# Fitting a nanobody to a helical site on DNA polymerase I

A largely helical surface that mixes arginines and acidic groups with small hydrophobic patches poses a problem of chemical matching. A binder has to cover the nonpolar parts while compensating any polar group that it strips of water. Here that surface belongs to DNA polymerase I from Maritimibacter, and the binder is a 121-residue nanobody.

The target sequence, possibly a single domain: MTADDKIALMFNALAHPRRAKIFRLLVDDSRNGQTYAALRDATGLSNAVLIHHVRVMEASGLVRRKRRGPEVSYLLESTEFCRTIALAHTMAVDARMHPKAA

The starting nanobody: QVQLVESGGGLVQAGGSLRLSCTASGYNLRYADLAWYRQAPGKERELVAAITPGRSTEYADSVKGRFTISRDNTKNTVSLQMDSLKPEDTAVYYCNAVEFIRGTGIILDFWGQGTQVTVSS

This is the structural model for those sequences.
Amino acid sequence: MTADDKIALMFNALAHPRRAKIFRLLVDDSRNGQTYAALRDATGLSNAVLIHHVRVMEASGLVRRKRRGPEVSYLLESTEFCRTIALAHTMAVDARMHPKAA
Amino acid sequence: QVQLVESGGGLVQAGGSLRLSCTASGYNLRYADLAWYRQAPGKERELVAAITPGRSTEYADSVKGRFTISRDNTKNTVSLQMDSLKPEDTAVYYCNAVEFIRGTGIILDFWGQGTQVTVSS
């Protein structure tokens, strides 16, 4: 997977206000994550809408599912997120500090 | 055993209409959130429309005003009326039923097999 692919996937995971809200909720308890029920109660989303958004975040690699029997919780994969954001930030800073001749 | 079966897909010219239907067997849809998803070749599966047991609805921006989701609990069916179809609506359409059972933490999550919708320009 290329750096471009990683950047695209990670930003797609947050490219919706509802997913940004879910991200913030997961940050609040990054050690244990949040149960599906806690996310639904905090967001007020229907089951169909909530499951859609967590699926997008899971597919992008920002969030992983944790299951113990029937109960489902979600946790951040914060290492990958932080690495990808740092990469994008460094690229933007380097472009400003080292402009290329035409 | 739980089965969700879609029907009503096919080939239609741009500007035309189709009605998709999804019927469940082995599971009562009355208490589930119901949804239609679609997936075009090379694209991620996207939520198209959703309807709650209380009949509150949500639509993707790309289909608002053109698509209508409805449910018929007596026939155990969810439907998607698709009007003013565009070539970009071409996809496999899937029905989905989700029920969260409070007090247990259980999420029931059932999918149909999909039905092809092709909109020619």
């Amino acid at each position: 997977m290329t750096a471009d692919d990683k950047i695209a996937l990670m930003f797609n995971a947050l490219a919706h206000p509802r997913r940004a809200k879910i991200f913030r909720l997961l940050v609040d308890d990054s050690r244990n994550g949040q149960t599906y029920a806690a996310l639904r109660d905090a967001t007020g989303l229907s089951n169909a809408v909530l499951i859609h958004h967590v699926r997008v975040m899971e597919a992008s690699g920002l969030v992983r599912r944790k299951r113990r029997g029937p109960e489902v919780s979600y946790l951040l994969e914060s290492t990958e997120f932080c690495r990808t954001i740092a990469l994008a930030h460094t690229m933007a800073v380097d472009a400003r500090m080292h402009p290329k001749a035409a | 055993q739980v089965q969700l079966v879609e029907s009503g897909g096919g080939l239609v010219q741009a500007g035309g209409s189709l009605r998709l239907s999804c019927t469940a067997s082995g599971y009562n849809l009355r208490y589930a959130d119901l949804a239609w998803y679609r997936q075009a070749p090379g694209k991620e599966r996207e939520l198209v429309a959703a309807i709650t047991p209380g009949r509150s609805t949500e639509y993707a921006d790309s289909v608002k005003g053109r698509f209508t989701i409805s449910r018929d609990n007596t026939k155990n069916t969810v439907s998607l009326q698709m009007d003013s179809l565009k070539p970009e609506d071409t996809a496999v359409y899937y029905c989905n039923a989700v029920e969260f059972i409070r007090g247990t933490g259980i999420i029931l999550d059932f999918w149909g097999q999909g039905t092809q919708v092709t909109v020619s320009s």

Every structure and binding effect described here is inferred by computation, and none has been measured. Numbering runs sequentially along each chain, with no antibody scheme. Each variant is made from, and compared with, the best design so far, called the incumbent.

## The CDR1 and CDR3 loops

What does G105L do to a CDR3 glycine that grazes target P70, E71 and V72? The variant is predicted to bind far more weakly. It has no reliable pose, perhaps because the loop needs glycine's small size or flexibility.

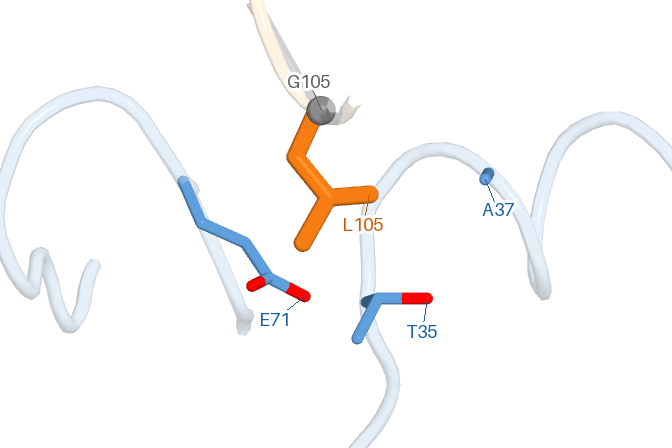
G105L overlaid on the earlier pose, with the old residue gray, the new one orange and target T35, A37 and E71 blue. Here and below, any dashes link polar atoms that lie close in one sampled model; the text counts only contacts that most of the models share.

Binder D33 hydrogen-bonds to target S46 and the backbone of N47 and A48, so what follows from D33N? Predicted binding is much weaker, with no dependable pose. The carboxylate probably caps the start of a target helix, a job that a neutral amide does less well.

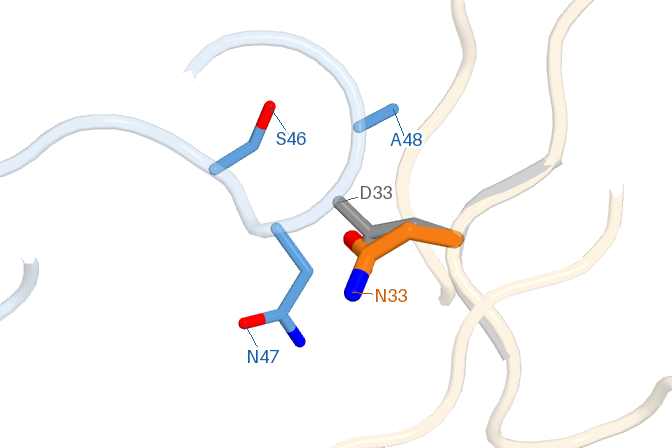
D33N overlaid on the earlier pose, beside target S46, N47 and A48.

How does I107V fare, trimming a CDR3 side chain that rests against target Y36? It is predicted to bind more weakly. Its placement is uncertain, so the contacts do not explain the loss.

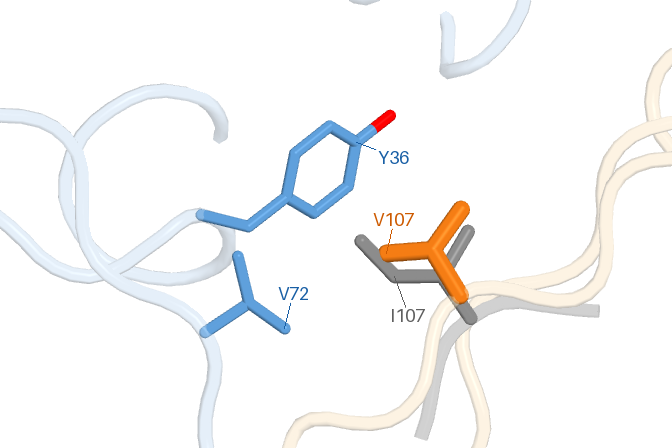
I107V with target Y36 and V72.

What about R30I/P53S/F100Y, where only binder F100 has steady contacts, against target Y36, A37 and R40? The model predicts far weaker binding and settles on no pose. The added hydroxyl may fit poorly, or losing proline may loosen CDR2, but no mutation is isolated.

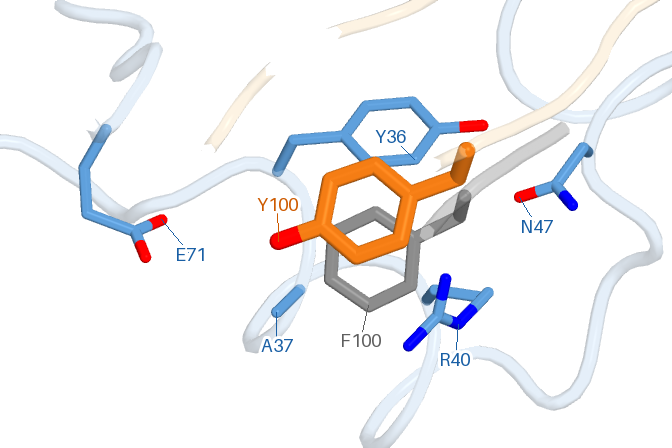
F100Y with target Y36, A37, R40, N47 and E71.

Binder D109 forms a salt bridge with target R55, so what happens with D109R? This variant is expected to bind far more weakly. No clear pose emerges, and repulsion between the arginines is a likely cause.

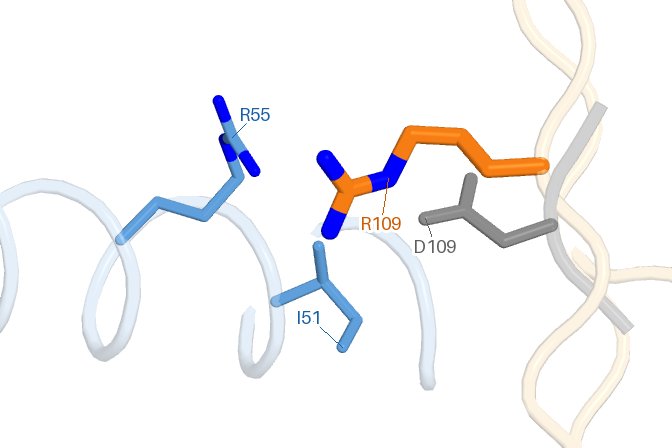
D109R with target I51 and R55.

## Target S46 and the adjoining helix

What is the effect of T52V, at a CDR2 threonine that just brushes target S46? Computed binding is far weaker, and the nanobody cannot be placed reliably. Valine has nearly the same shape, which suggests that the hydroxyl matters, possibly for loop structure.

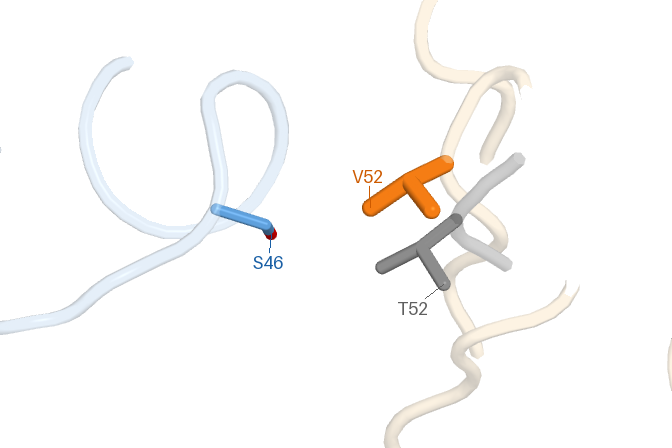
T52V with target S46.

How does D33E fare, lengthening the binder acid that meets target S46, N47 and A48? It is predicted to bind much more weakly, without a settled pose. Charge alone seems insufficient, as the extra methylene probably carries the carboxylate out of position.

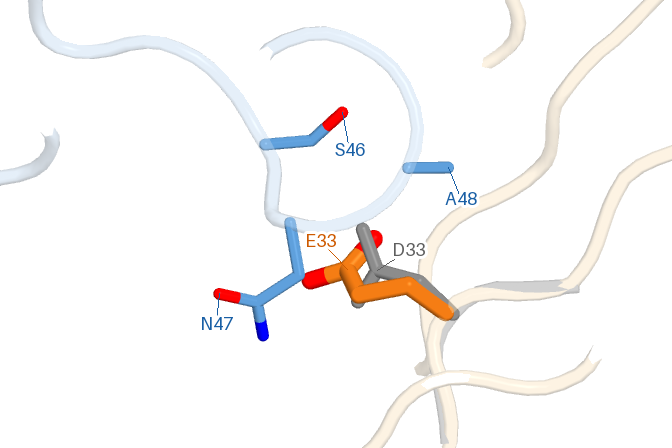
D33E overlaid on the earlier pose, beside target S46, N47 and A48.

What if D33Q/E58I replaces both that aspartate and binder E58, which pairs with target R18 and lies against V49? Much weaker binding is predicted, and the complex is ill defined. Either lost acid could be responsible, though the other mutations at binder position 33 make D33Q a suspect.

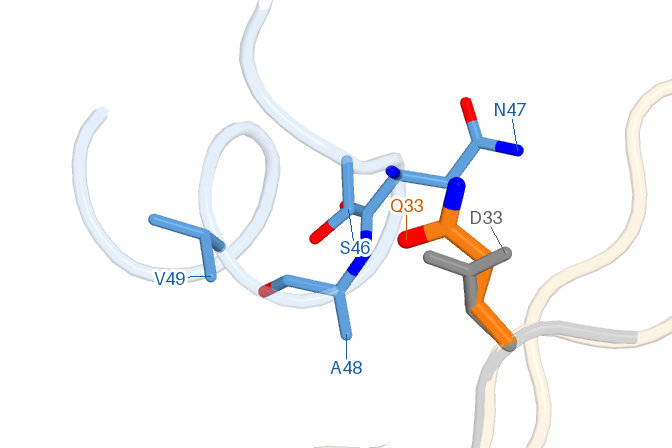
D33Q overlaid on the earlier pose, beside target S46, N47, A48 and V49.

Binder V98 sits against target I51, so what does V98L bring? The variant is predicted to bind far more weakly. With no trustworthy pose to inspect, crowding by the longer leucine is only a possibility.

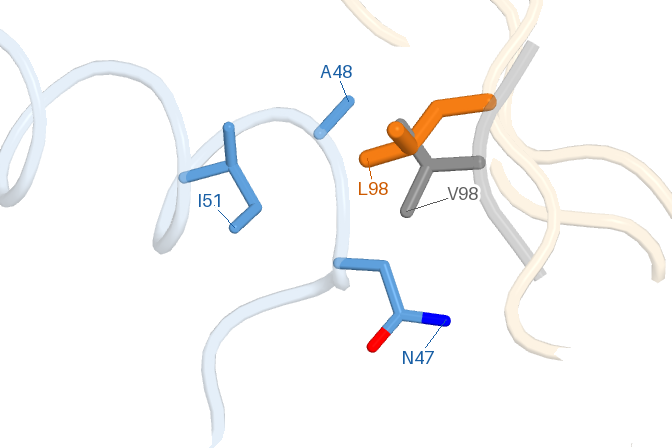
V98L with target N47, A48 and I51.

## The CDR3 tip and the rim

What does G105W do at the binder glycine near target P70, E71 and V72? Modelled binding weakens sharply, leaving the starting design as the incumbent. No firm pose is found, and as with leucine, bulk or lost flexibility may disturb the loop.

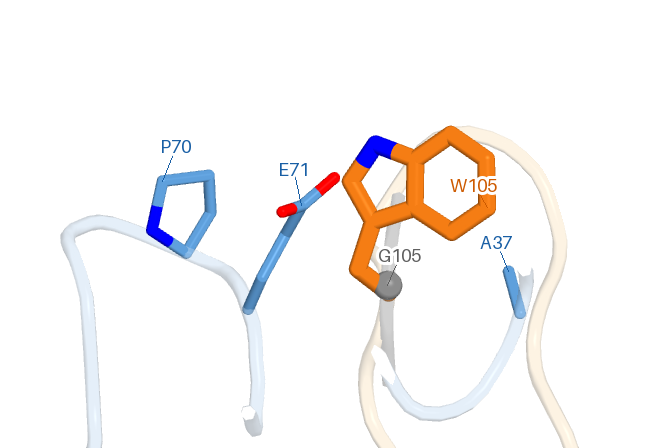
G105W with target A37, P70 and E71.

How does Y31N fare, at a CDR1 tyrosine with no lasting target contact? It is predicted to bind more tightly and becomes the incumbent. The asparagine has no steady partner either, so the contacts leave this gain unexplained.

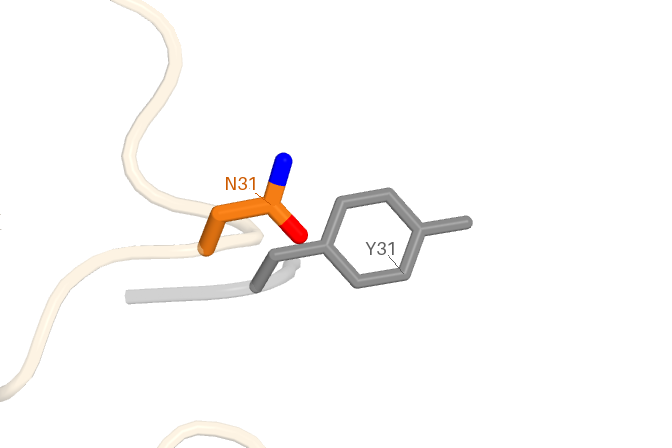
Y31N, with no target residue close enough to draw.

What comes of E58D/G103S/I107V, when binder E58 meets target R18 and V49, binder G103 has no steady partner, and binder I107 now touches target Y36, I51 and V72? Tighter binding is predicted, and all three mutations carry forward.

Binder D58 keeps the glutamate's contacts, S103 stays free, and V107 touches only target Y36. Binder R102 gains a salt bridge to target D41 and binder V98 reaches target N47, while binder Y37 leaves target H52. The new bridge may help, but no single mutation earns the credit. I107V was unfavorable alone, so either its context matters or the others outweigh it.

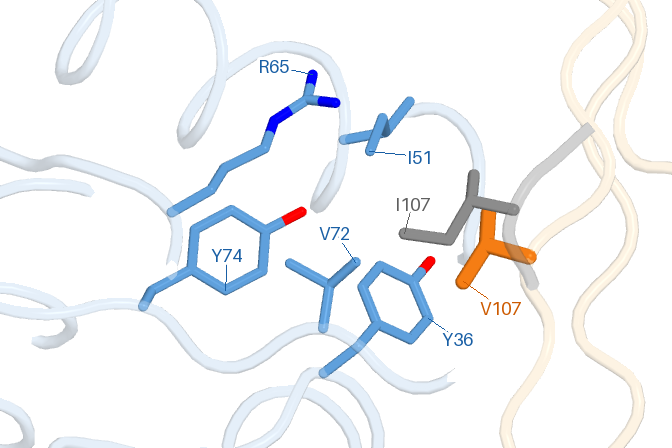
I107V with target Y36, I51, R65, V72 and Y74.

What does G105L do in this incumbent, where the glycine only skims target E71? The variant is predicted to bind more weakly. Leucine now leans on target E71, and a nonpolar group beside an acid probably offers little in return for glycine's flexibility.

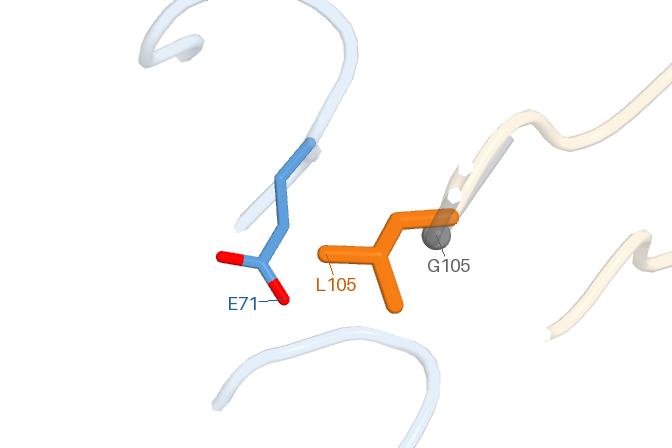
G105L with target E71.

## CDR3 along target I51, R55 and P70

How does V98S/D109E fare, given that binder V98 contacts target N47 and I51 and binder D109 pairs with target R55? Predicted binding is weaker. Binder E109 keeps the salt bridge, but S98 only grazes target N47, A48 and I51.

Binder Y37 and W111 both lose target R55. Binder D33 moves a hydrogen bond from target S46 to N47 while resting against S46, and binder L47 meets target V49. Lost hydrophobic packing is a plausible cause, though the two mutations cannot be separated.

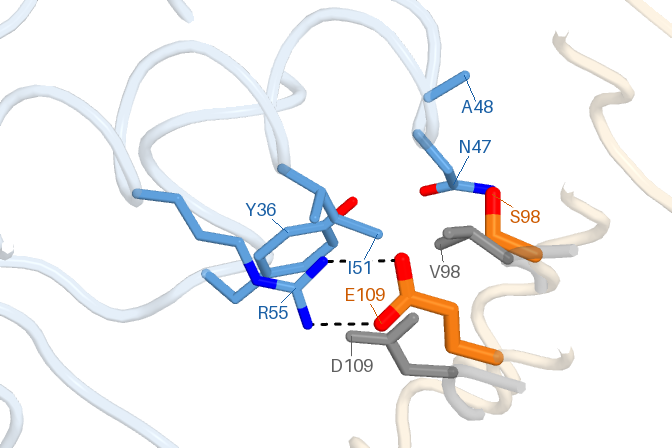
V98S/D109E with target Y36, N47, A48, I51 and R55.

What follows from I106T, at a binder isoleucine lying against target P70? It is predicted to bind about as tightly, and the incumbent stays. Threonine scarcely reaches the proline, suggesting that this contact contributes little.

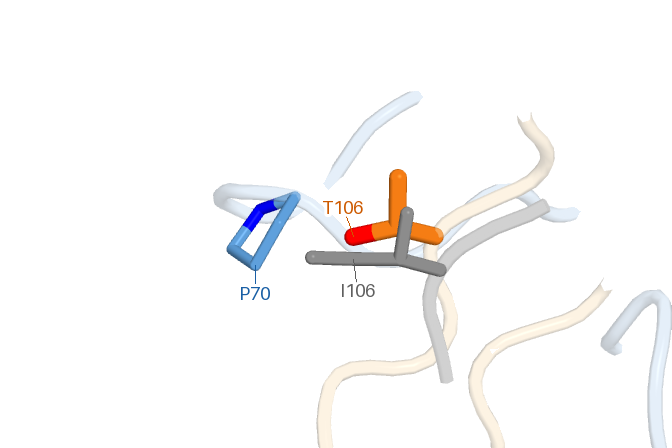
I106T with target P70.

What about N96L/D109E, where binder N96 lightly touches target R55 and binder D109 bridges to it? The pair is expected to bind more weakly. Binder L96 contacts target A48, and binder E109 keeps the bridge while adding target I51. Binder Y37 gains a hydrogen bond to the target A48 backbone and contact with target H52.

However, binder D33 loses its hydrogen bond to target S46 and its hold on A48. That disturbance may outweigh the added contacts.

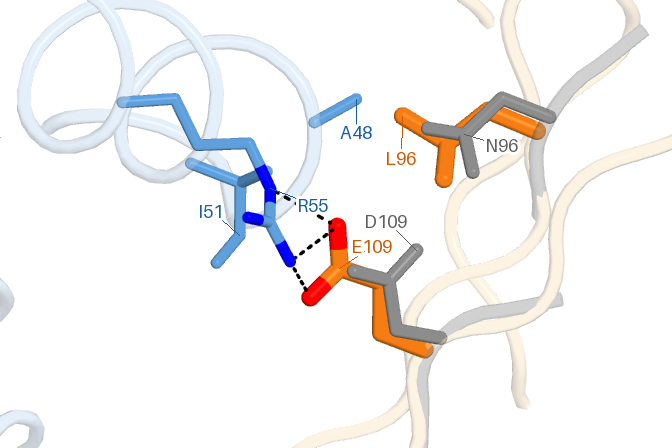
N96L/D109E with target A48, I51 and R55.

What does D58E/N96E do, with binder D58 engaging target R18 and V49 and binder N96 just reaching target R55? This variant is predicted to bind more tightly and takes over as incumbent. The restored binder E58 keeps the same partners, while E96 forms a salt bridge with target R55. That bridge is the likelier explanation, although it is not tested alone.

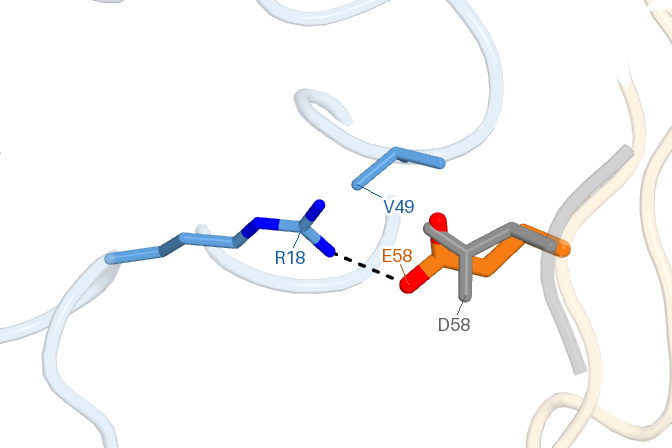
D58E with target R18 and V49.

Binder D109 still pairs with target R55, so what is the effect of D109S? Computed binding is tighter, and the mutation is kept. Serine hydrogen-bonds to target R55, while binder Y37 and W111 lose their contacts with it. With binder E96 supplying a countercharge, a small neutral partner may avoid crowding two acids together.

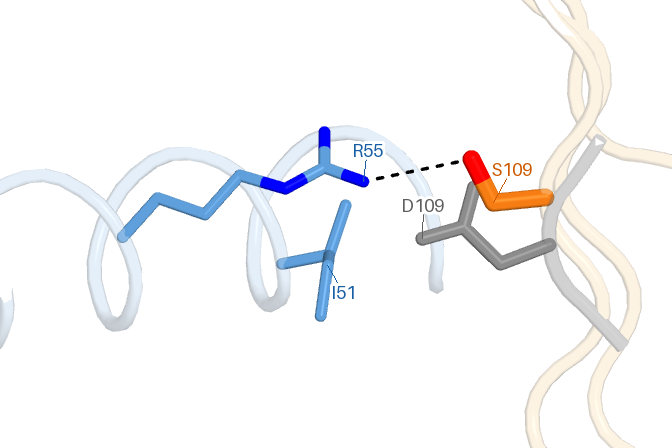
D109S with target I51 and R55.

## The whole interface

The best design overall carries Y31N/N96E/G103S/I107V/D109S. It is predicted to bind far more tightly than the start, with a confidently modelled interface.

Its sequence: QVQLVESGGGLVQAGGSLRLSCTASGYNLRNADLAWYRQAPGKERELVAAITPGRSTEYADSVKGRFTISRDNTKNTVSLQMDSLKPEDTAVYYCEAVEFIRSTGIVLSFWGQGTQVTVSS

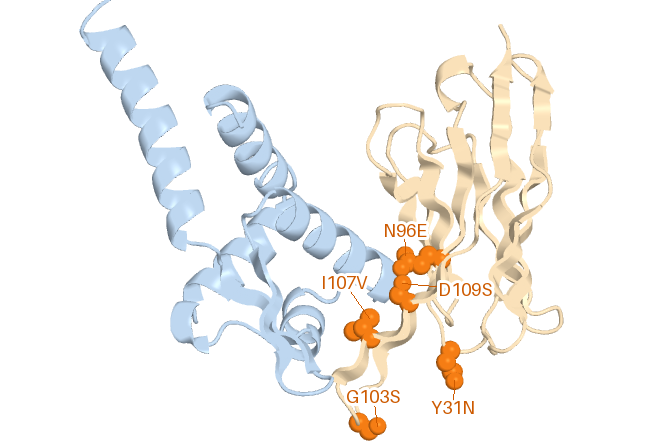
The final complex, with the target pale blue, the binder pale orange and side chains that differ from the start as orange spheres.

The predictions favor aspartate at binder position 33 against target S46, N47 and A48, and an acid at position 58 for target R18. At target R55, they favor binder E96 accompanied by a small polar S109. In the best model, binder V98 covers target N47 and I51, binder F100 and V107 meet target Y36, binder L47 rests on target H52, and binder R102 pairs with target D41.

The predictions also favor binder N31, T52 and G105, despite little or no direct contact. They argue against lengthening or neutralizing binder D33, enlarging V98, adding bulk at position 105, or placing a positive charge opposite target R55.